The target is a DUF5678 domain-containing protein from unclassified Candidatus Altiarchaeales, or possibly one domain of it: METGEILKKDSEWLSENMAKLQESYEGKWIAIVNKKIIAFGKNFGEAFDLAKKKFPNINPLIDYVPKKEALIL

The starting binder is a 115-residue nanobody: QVQLVESGGGLVQAGGSLRLSCAASGFTVRSINMYWYRQAPGKEREWVAAIVRNSGFAEYADSVKGRFTISRDNAKNTVYLQMNSLKPEDTAVYYCYVNRYYVYWGQGTQVTVSA

A model of the two together, with the target as the first chain:
Amino acid sequence: METGEILKKDSEWLSENMAKLQESYEGKWIAIVNKKIIAFGKNFGEAFDLAKKKFPNINPLIDYVPKKEALIL
Amino acid sequence: QVQLVESGGGLVQAGGSLRLSCAASGFTVRSINMYWYRQAPGKEREWVAAIVRNSGFAEYADSVKGRFTISRDNAKNTVYLQMNSLKPEDTAVYYCYVNRYYVYWGQGTQVTVSA
């Protein structure tokens, strides 16, 4: 399994797509595998647990999607 | 090469405080989300706290909320976990963790809270 290559690609995808993700997921934690949102939650633990349930052998990329108002800081 | 080195663990009486450190090398702690996990004997690792990249926004597991504080010192490239009002159920090995580009876990630092 090439977990490191998946995380690198997903990290780049996340950087390129954050503005679009804010339209649907602002204020939430998201879990990404292979450029797909496979889980989300109100906190890190919820998003992580749901993602590990779906893909127990893969380490998902987890990130917080900031609210658009918070990005100005 | 990425490294995460935890320190600051030890034996403390219930109600006491400890500050854990996670010294990072190979990346800048400001630029990625940093997490603390812990693993109690016979249990799976559980998430404790997160600090969000490029901000001071932090989140905590319900079991530690109000007692633990995660923080980041960019000049020292170090993340801290301030643990106050410690309880025996906080006894665990504490790990810092990142999962940007690659998964890295520190070696862990033991925290033991006596009654």

At the site, the target's aromatic W29, F44 and Y64 meet the binder's CDR1 and CDR2 loops and nearby framework. The target's acidic D63 pairs with binder N33 and R53, while CDR3 reaches target N59 and P60 in a loop and K8 and S11 on a helix. Numbering runs sequentially along each chain and follows no antibody scheme.

All structures here are computed, so every effect on binding is a prediction, not a measurement. Each trial mutates the best binder so far, the incumbent, and is judged against it.

Q: Can you tell me whether N33L/Y35W/V103T improves or worsens binding?

A: It is predicted to worsen it. In the incumbent, N33 hydrogen-bonds to target D63, Y35 to the target's I62 backbone, and V103 rests against target N59. Leucine cannot keep the bond to D63, and tryptophan is bulkier than tyrosine, but the variant has no reliable pose and no single mutation can be blamed.

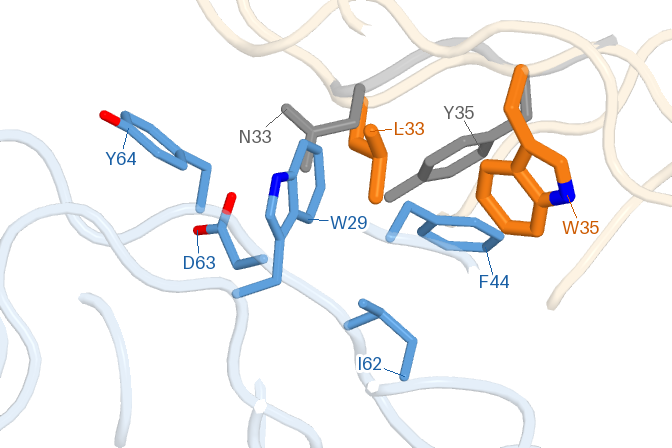
N33L and Y35W overlaid on the earlier pose near target W29, F44 and D63, with old side chains gray, new ones orange and target residues blue. Each close-up shows one of several predicted models, with close polar atoms joined by dashes; the text counts only contacts that most of the models share.

Q: Would you expect N33R/N99L/Y101E to loosen the binder's hold?

A: Yes, the modelled hold loosens greatly. The asparagines that bonded to target D63 and the P60 backbone are gone, as is the ring against target K8 and S11. Arginine and glutamate might seem to complement target D63 and K8, but no trustworthy arrangement emerges to support that.

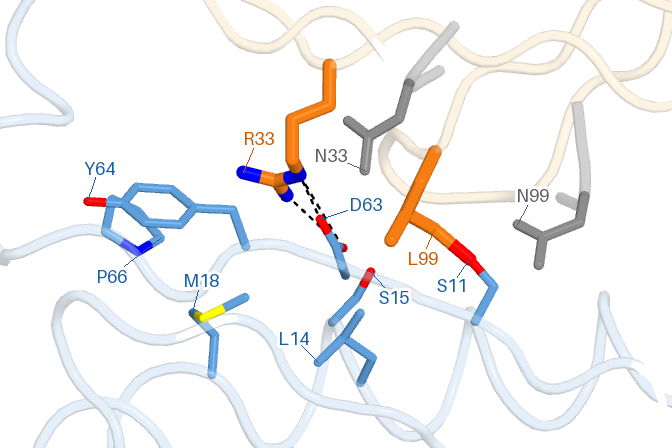
N33R and N99L, with target S11, L14, M18 and D63.

Q: Does binding get worse or better with F57L/N99V/Y101A?

A: Much worse, the prediction says. Binder F57 lay against target Y64, Y101 met the helix, and N99 bonded to the loop. Aliphatic replacements give up both aromatic surface and a polar anchor, which may be why the binder finds no settled position.

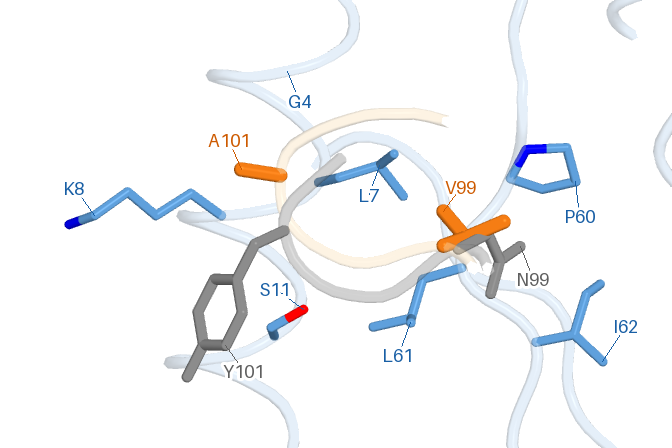
Y101A and N99V overlaid on the earlier pose, near target K8, S11 and P60.

Q: How does V52I/R53Y/V103I change affinity?

A: It sharply lowers predicted affinity. Each valine gains just one carbon, at position 52 beside target W29 and Y64 and at 103 beside target N59, while R53Y removes the salt bridge to target D63. The lost charge is a plausible cause, though the new contacts are uncertain.

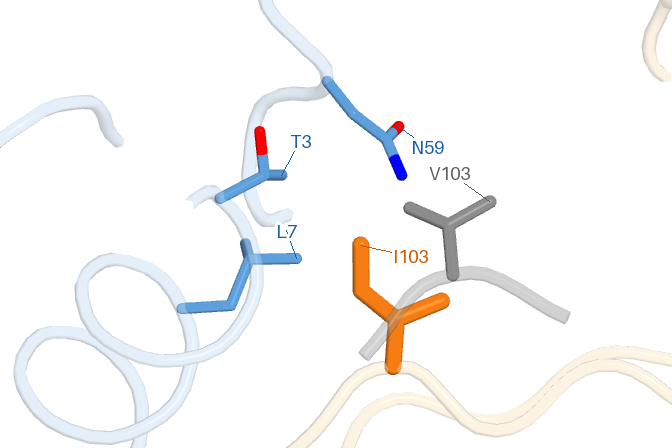
V103I beside target T3, L7 and N59.

Q: Does V52I/N54Y/G56D make the association less stable?

A: Yes, the computed association is less stable. Of these binder residues only V52 had steady contacts, with target W29 and Y64. Isoleucine might crowd those rings, or the other mutations might reshape CDR2; without a dependable pose we cannot tell.

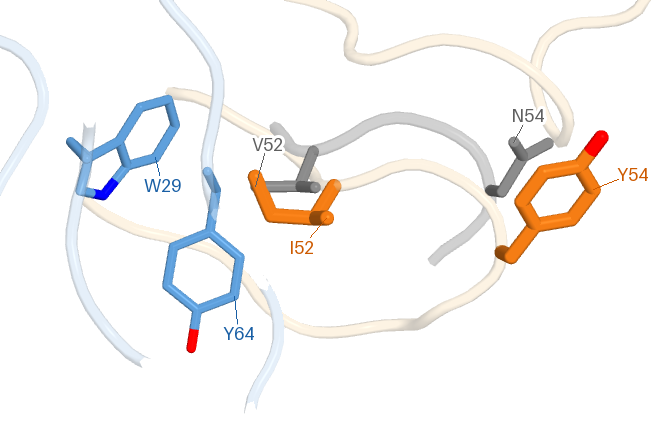
V52I and N54Y, with target W29 and Y64.

Q: Can you tell me whether Y101F improves or worsens binding?

A: Neither; it looks neutral in the model. Without its hydroxyl, the ring still meets target S11 but leaves K8, and the backbone of binder R100 gains a hydrogen bond to S11. The hydroxyl seems dispensable, but the starting design remains the incumbent.

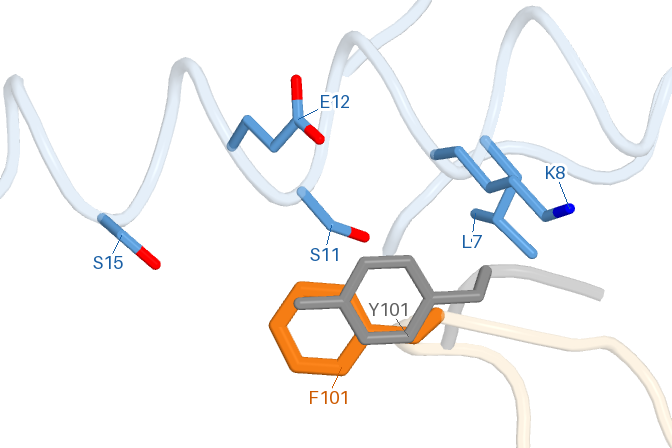
Y101F near target L7, K8 and S11.

Q: Would you expect N99F to loosen the hold?

A: Yes, and the predicted loss is large. Binder N99 hydrogen-bonded to the backbone of target P60, which a phenyl ring cannot do, and the variant cannot be placed with confidence. This lone mutation suggests that the spot needs polarity, a compact side chain, or both.

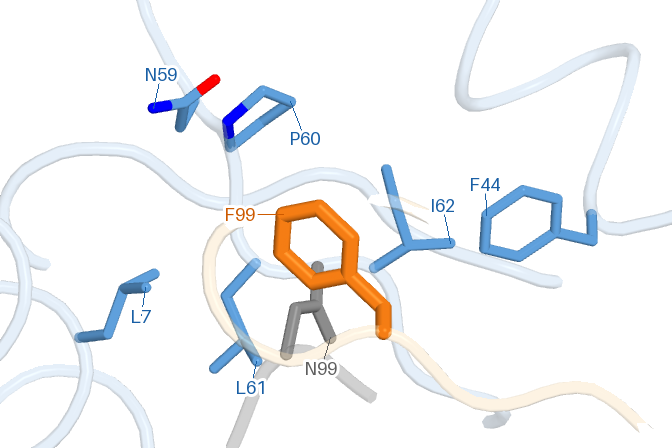
N99F among target F44, N59, P60 and I62.

Q: Is binding worse or better with R53L/F57Y/V103A?

A: Worse, by the calculation. Leucine removes the charge facing target D63, tyrosine adds a hydroxyl near target Y64, and alanine offers less surface to target N59. The resulting geometry is unclear, and these effects cannot be separated.

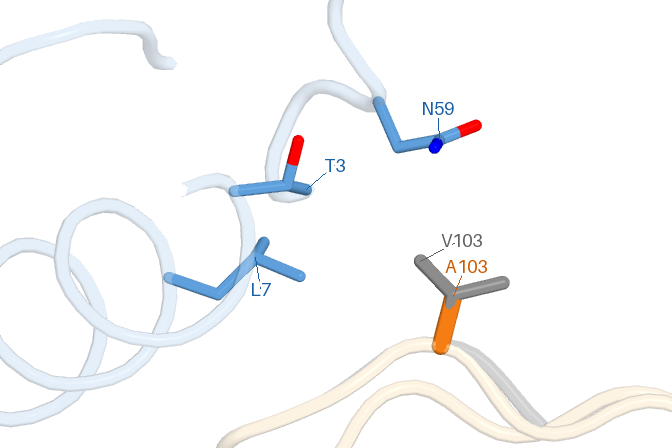
V103A overlaid on the earlier pose, near target T3, L7 and N59.

Q: How does V52G change affinity?

A: Expected affinity falls steeply. Binder V52 sat against target W29 and Y64, and glycine has no side chain to take its place. Lost hydrophobic packing, perhaps with a floppier CDR2, could explain why no clear binding mode remains.

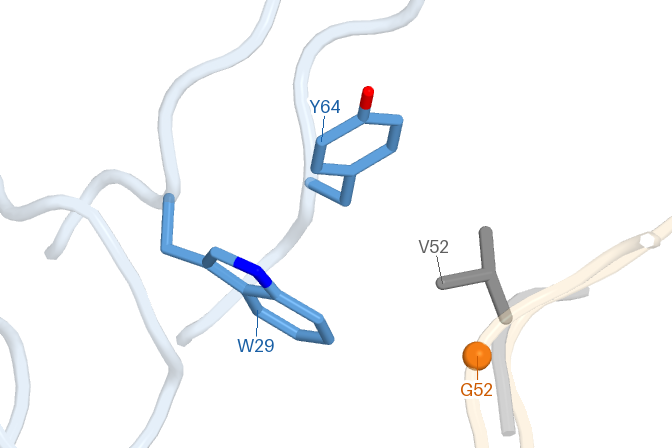
V52G next to target W29 and Y64.

Q: Does R53Y alone make the association less stable?

A: Yes, it is modelled as less stable, with an uncertain pose. Neutral tyrosine cannot reproduce arginine's salt bridge to target D63. With the mutation now isolated, we have better grounds to infer that a positive charge matters here.

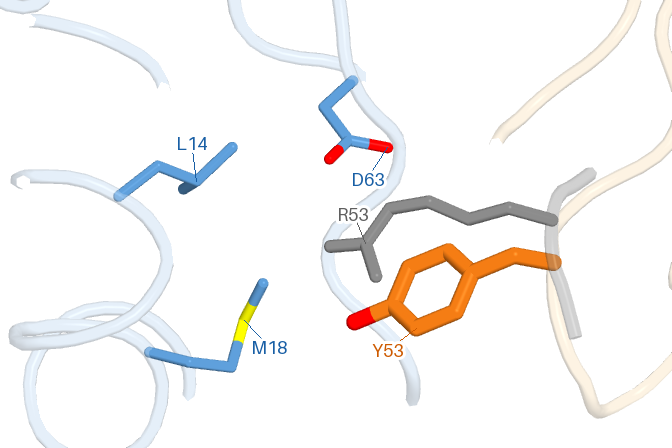
R53Y near target L14, M18 and D63.

Q: Can you tell me whether N33H improves or worsens binding?

A: It worsens predicted binding. Binder N33 donated a hydrogen bond to target D63. Histidine can donate too, but its ring is larger and points its donors differently. Polarity alone may be insufficient, although there is no firm pose to confirm a misfit.

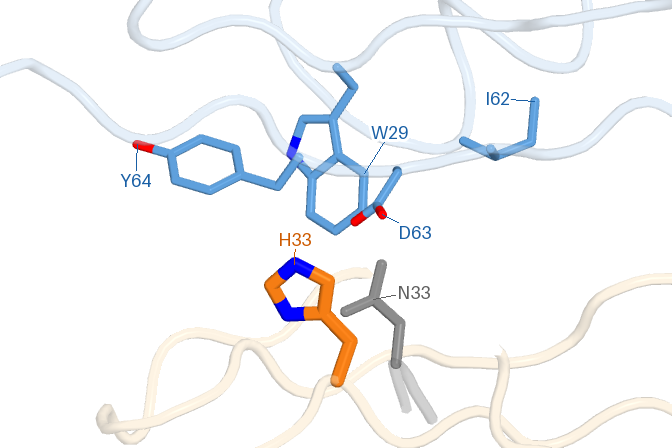
N33H with target W29, I62, D63 and Y64.

Q: Would you expect Y101E/Y102A/V103N to loosen the hold?

A: Yes, the computed hold loosens. This stretch of CDR3 lay against target K8, S11 and N59 and grazed L7. Removing both rings and making position 103 polar plausibly costs packing, though where the new side chains sit is unresolved.

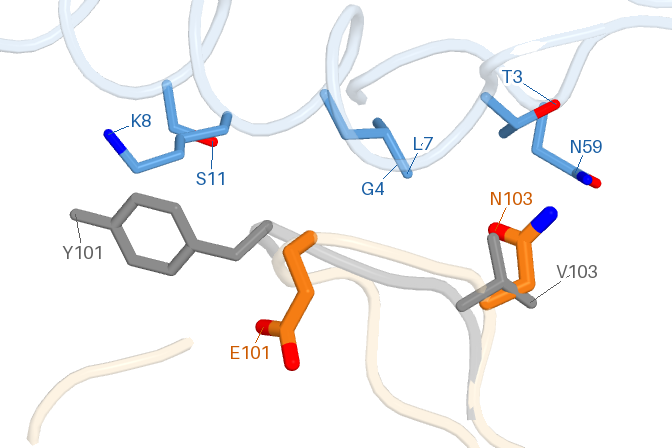
Y101E and V103N overlaid on the earlier pose, near target K8, S11 and N59.

Q: Does binding get worse or better with Y35L?

A: Much better, the prediction says, and this variant becomes the incumbent. Binder Y35, in CDR1, touched target W29 and F44 and bonded to the I62 backbone. Leucine keeps only F44, yet binder N33 now meets W29, and binder Y97 reaches target F44 and F48. A smaller hydrophobic residue may let its neighbours settle closer, more than repaying the lost hydrogen bond.

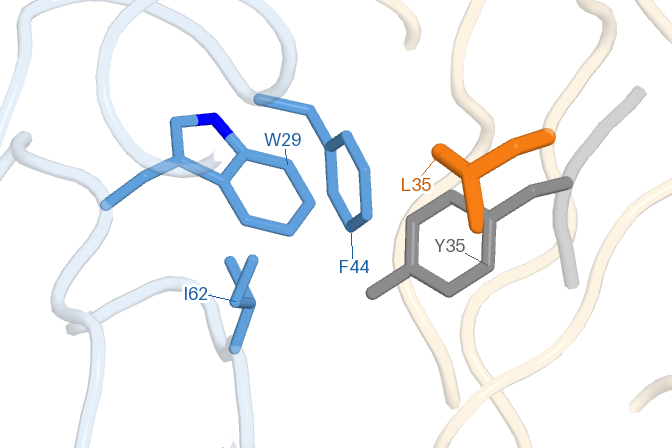
Y35L beside target W29, F44 and I62.

Q: How does N33L change the new incumbent's affinity?

A: It lowers modelled affinity greatly. Leucine keeps the contact with target W29 but loses the hydrogen bond to D63. Binder W47 also leaves target N43 and G45, and binder Y97 leaves F44. New CDR3 bonds to target S11 and S15 do not compensate, suggesting that asparagine helps seat the whole interface.

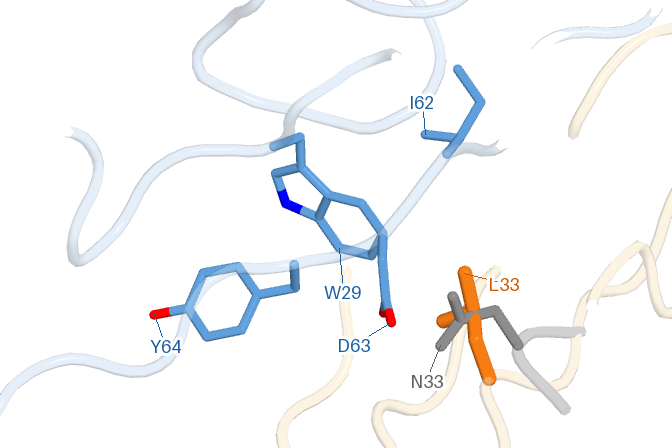
N33L near target W29, D63 and Y64.

Q: Does F57I/R100A/V103Q make the association less stable?

A: No, it is predicted to become more stable, and all three mutations are carried forward. Binder Q103 keeps valine's contact with target N59, adds L7, and hydrogen-bonds to the backbone of N59 and P60. Binder N99 gains packing against target F44 and I62.

There are losses too: binder I57 only brushes target Y64, binder E59 leaves target N43, and R100A trades a salt bridge it had in the incumbent, to target D63, for faint contact with L7 and L61. Glutamine's reach to the backbone may explain the gain, but no variant isolates it.

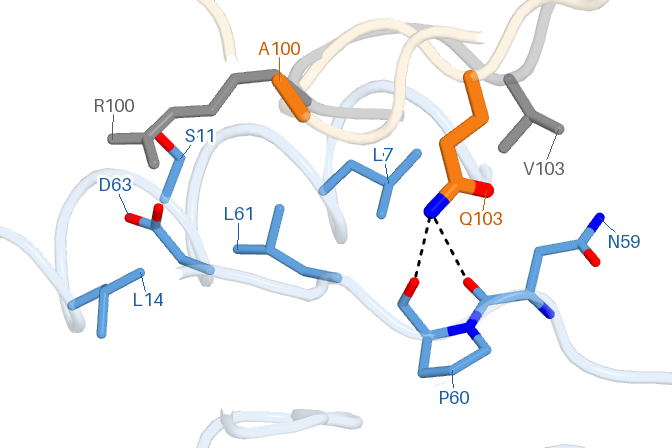
V103Q and R100A, with target L7, N59, P60 and D63.

Q: Can you tell me whether E59L improves or worsens binding?

A: It worsens computed binding by a wide margin. Binder E59, in CDR2, both lay against target W29 and hydrogen-bonded to it. Leucine touches W29 and Y64, but the pose shifts: framework Y37 and W47 lose target F44, despite fresh contacts elsewhere. The polar bond probably helps orient the binder in a way that hydrophobic contact cannot.

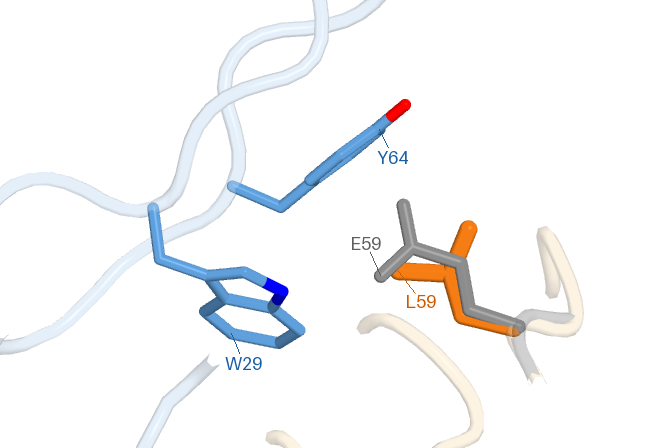
E59L near target W29 and Y64, with the old binder overlaid on the new pose.

Q: Would you expect Y102F to loosen the hold?

A: No, the predicted hold tightens, giving a new incumbent. Binder Y102 had no consistent target contact in the previous one. Phenylalanine just grazes target L7, while binder Y97 loses target F48. A less polar ring may suit a neighbouring leucine, but these contacts do not really explain the gain.

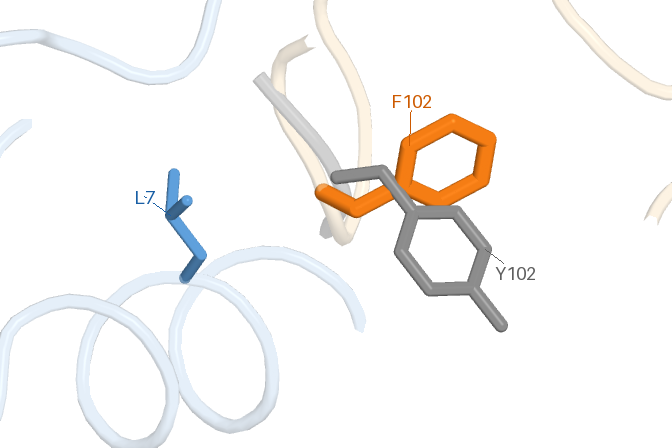
Y102F beside target L7.

Q: Is binding worse or better with F102L?

A: Worse, in the model, so phenylalanine stays. Leucine loses the light contact with target L7, and binder Y101 comes away from target K8. The ring at 102 may help by supporting the shape of CDR3.

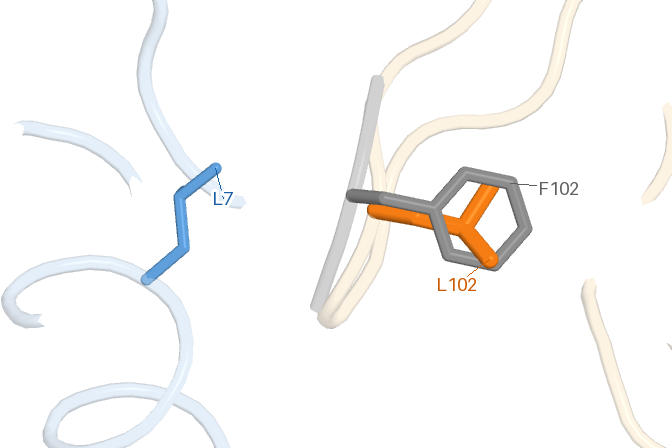
F102L beside target L7.

The best design overall carries Y35L/F57I/R100A/Y102F/V103Q and has a confidently modelled interface. It is predicted to bind far better than the start: QVQLVESGGGLVQAGGSLRLSCAASGFTVRSINMLWYRQAPGKEREWVAAIVRNSGIAEYADSVKGRFTISRDNAKNTVYLQMNSLKPEDTAVYYCYVNAYFQYWGQGTQVTVSA

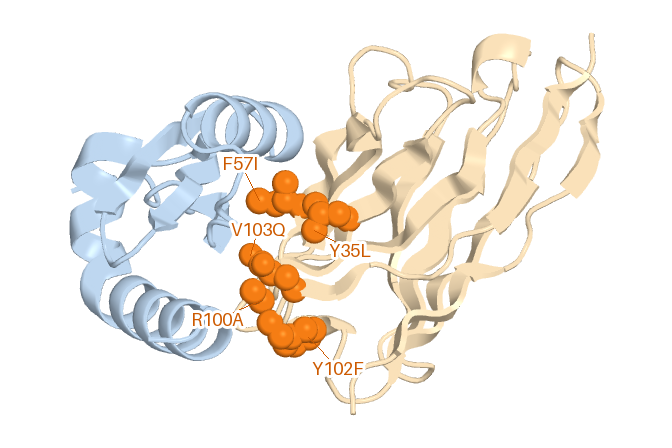
The final complex, with the target pale blue, the binder pale orange and side chains that differ from the start as orange spheres.

What, then, does this target want? The predictions favor well-fitted packing around its aromatic residues. Binder L35, Y37, W47 and Y97 gather on target F44, binder A50 and V52 cover W29, and V52 also meets Y64. Leucine serves far better than tyrosine at 35, and valine far better than glycine at 52.

They also favor specific polar partners around that patch: binder N33 and a positive R53 for target D63, binder E59 for target W29, and a compact N99 for the backbone of target P60 and I62. Binder Q103 extends that backbone bonding, though its benefit appears only together with I57 and A100. Near the target helix, either tyrosine or phenylalanine suits binder position 101, while phenylalanine is preferred at 102.

The predictions argue against stripping the side chain from binder position 52, putting histidine at 33, or exchanging the polar anchors at 33, 53, 59 and 99 for hydrophobic or aromatic bulk.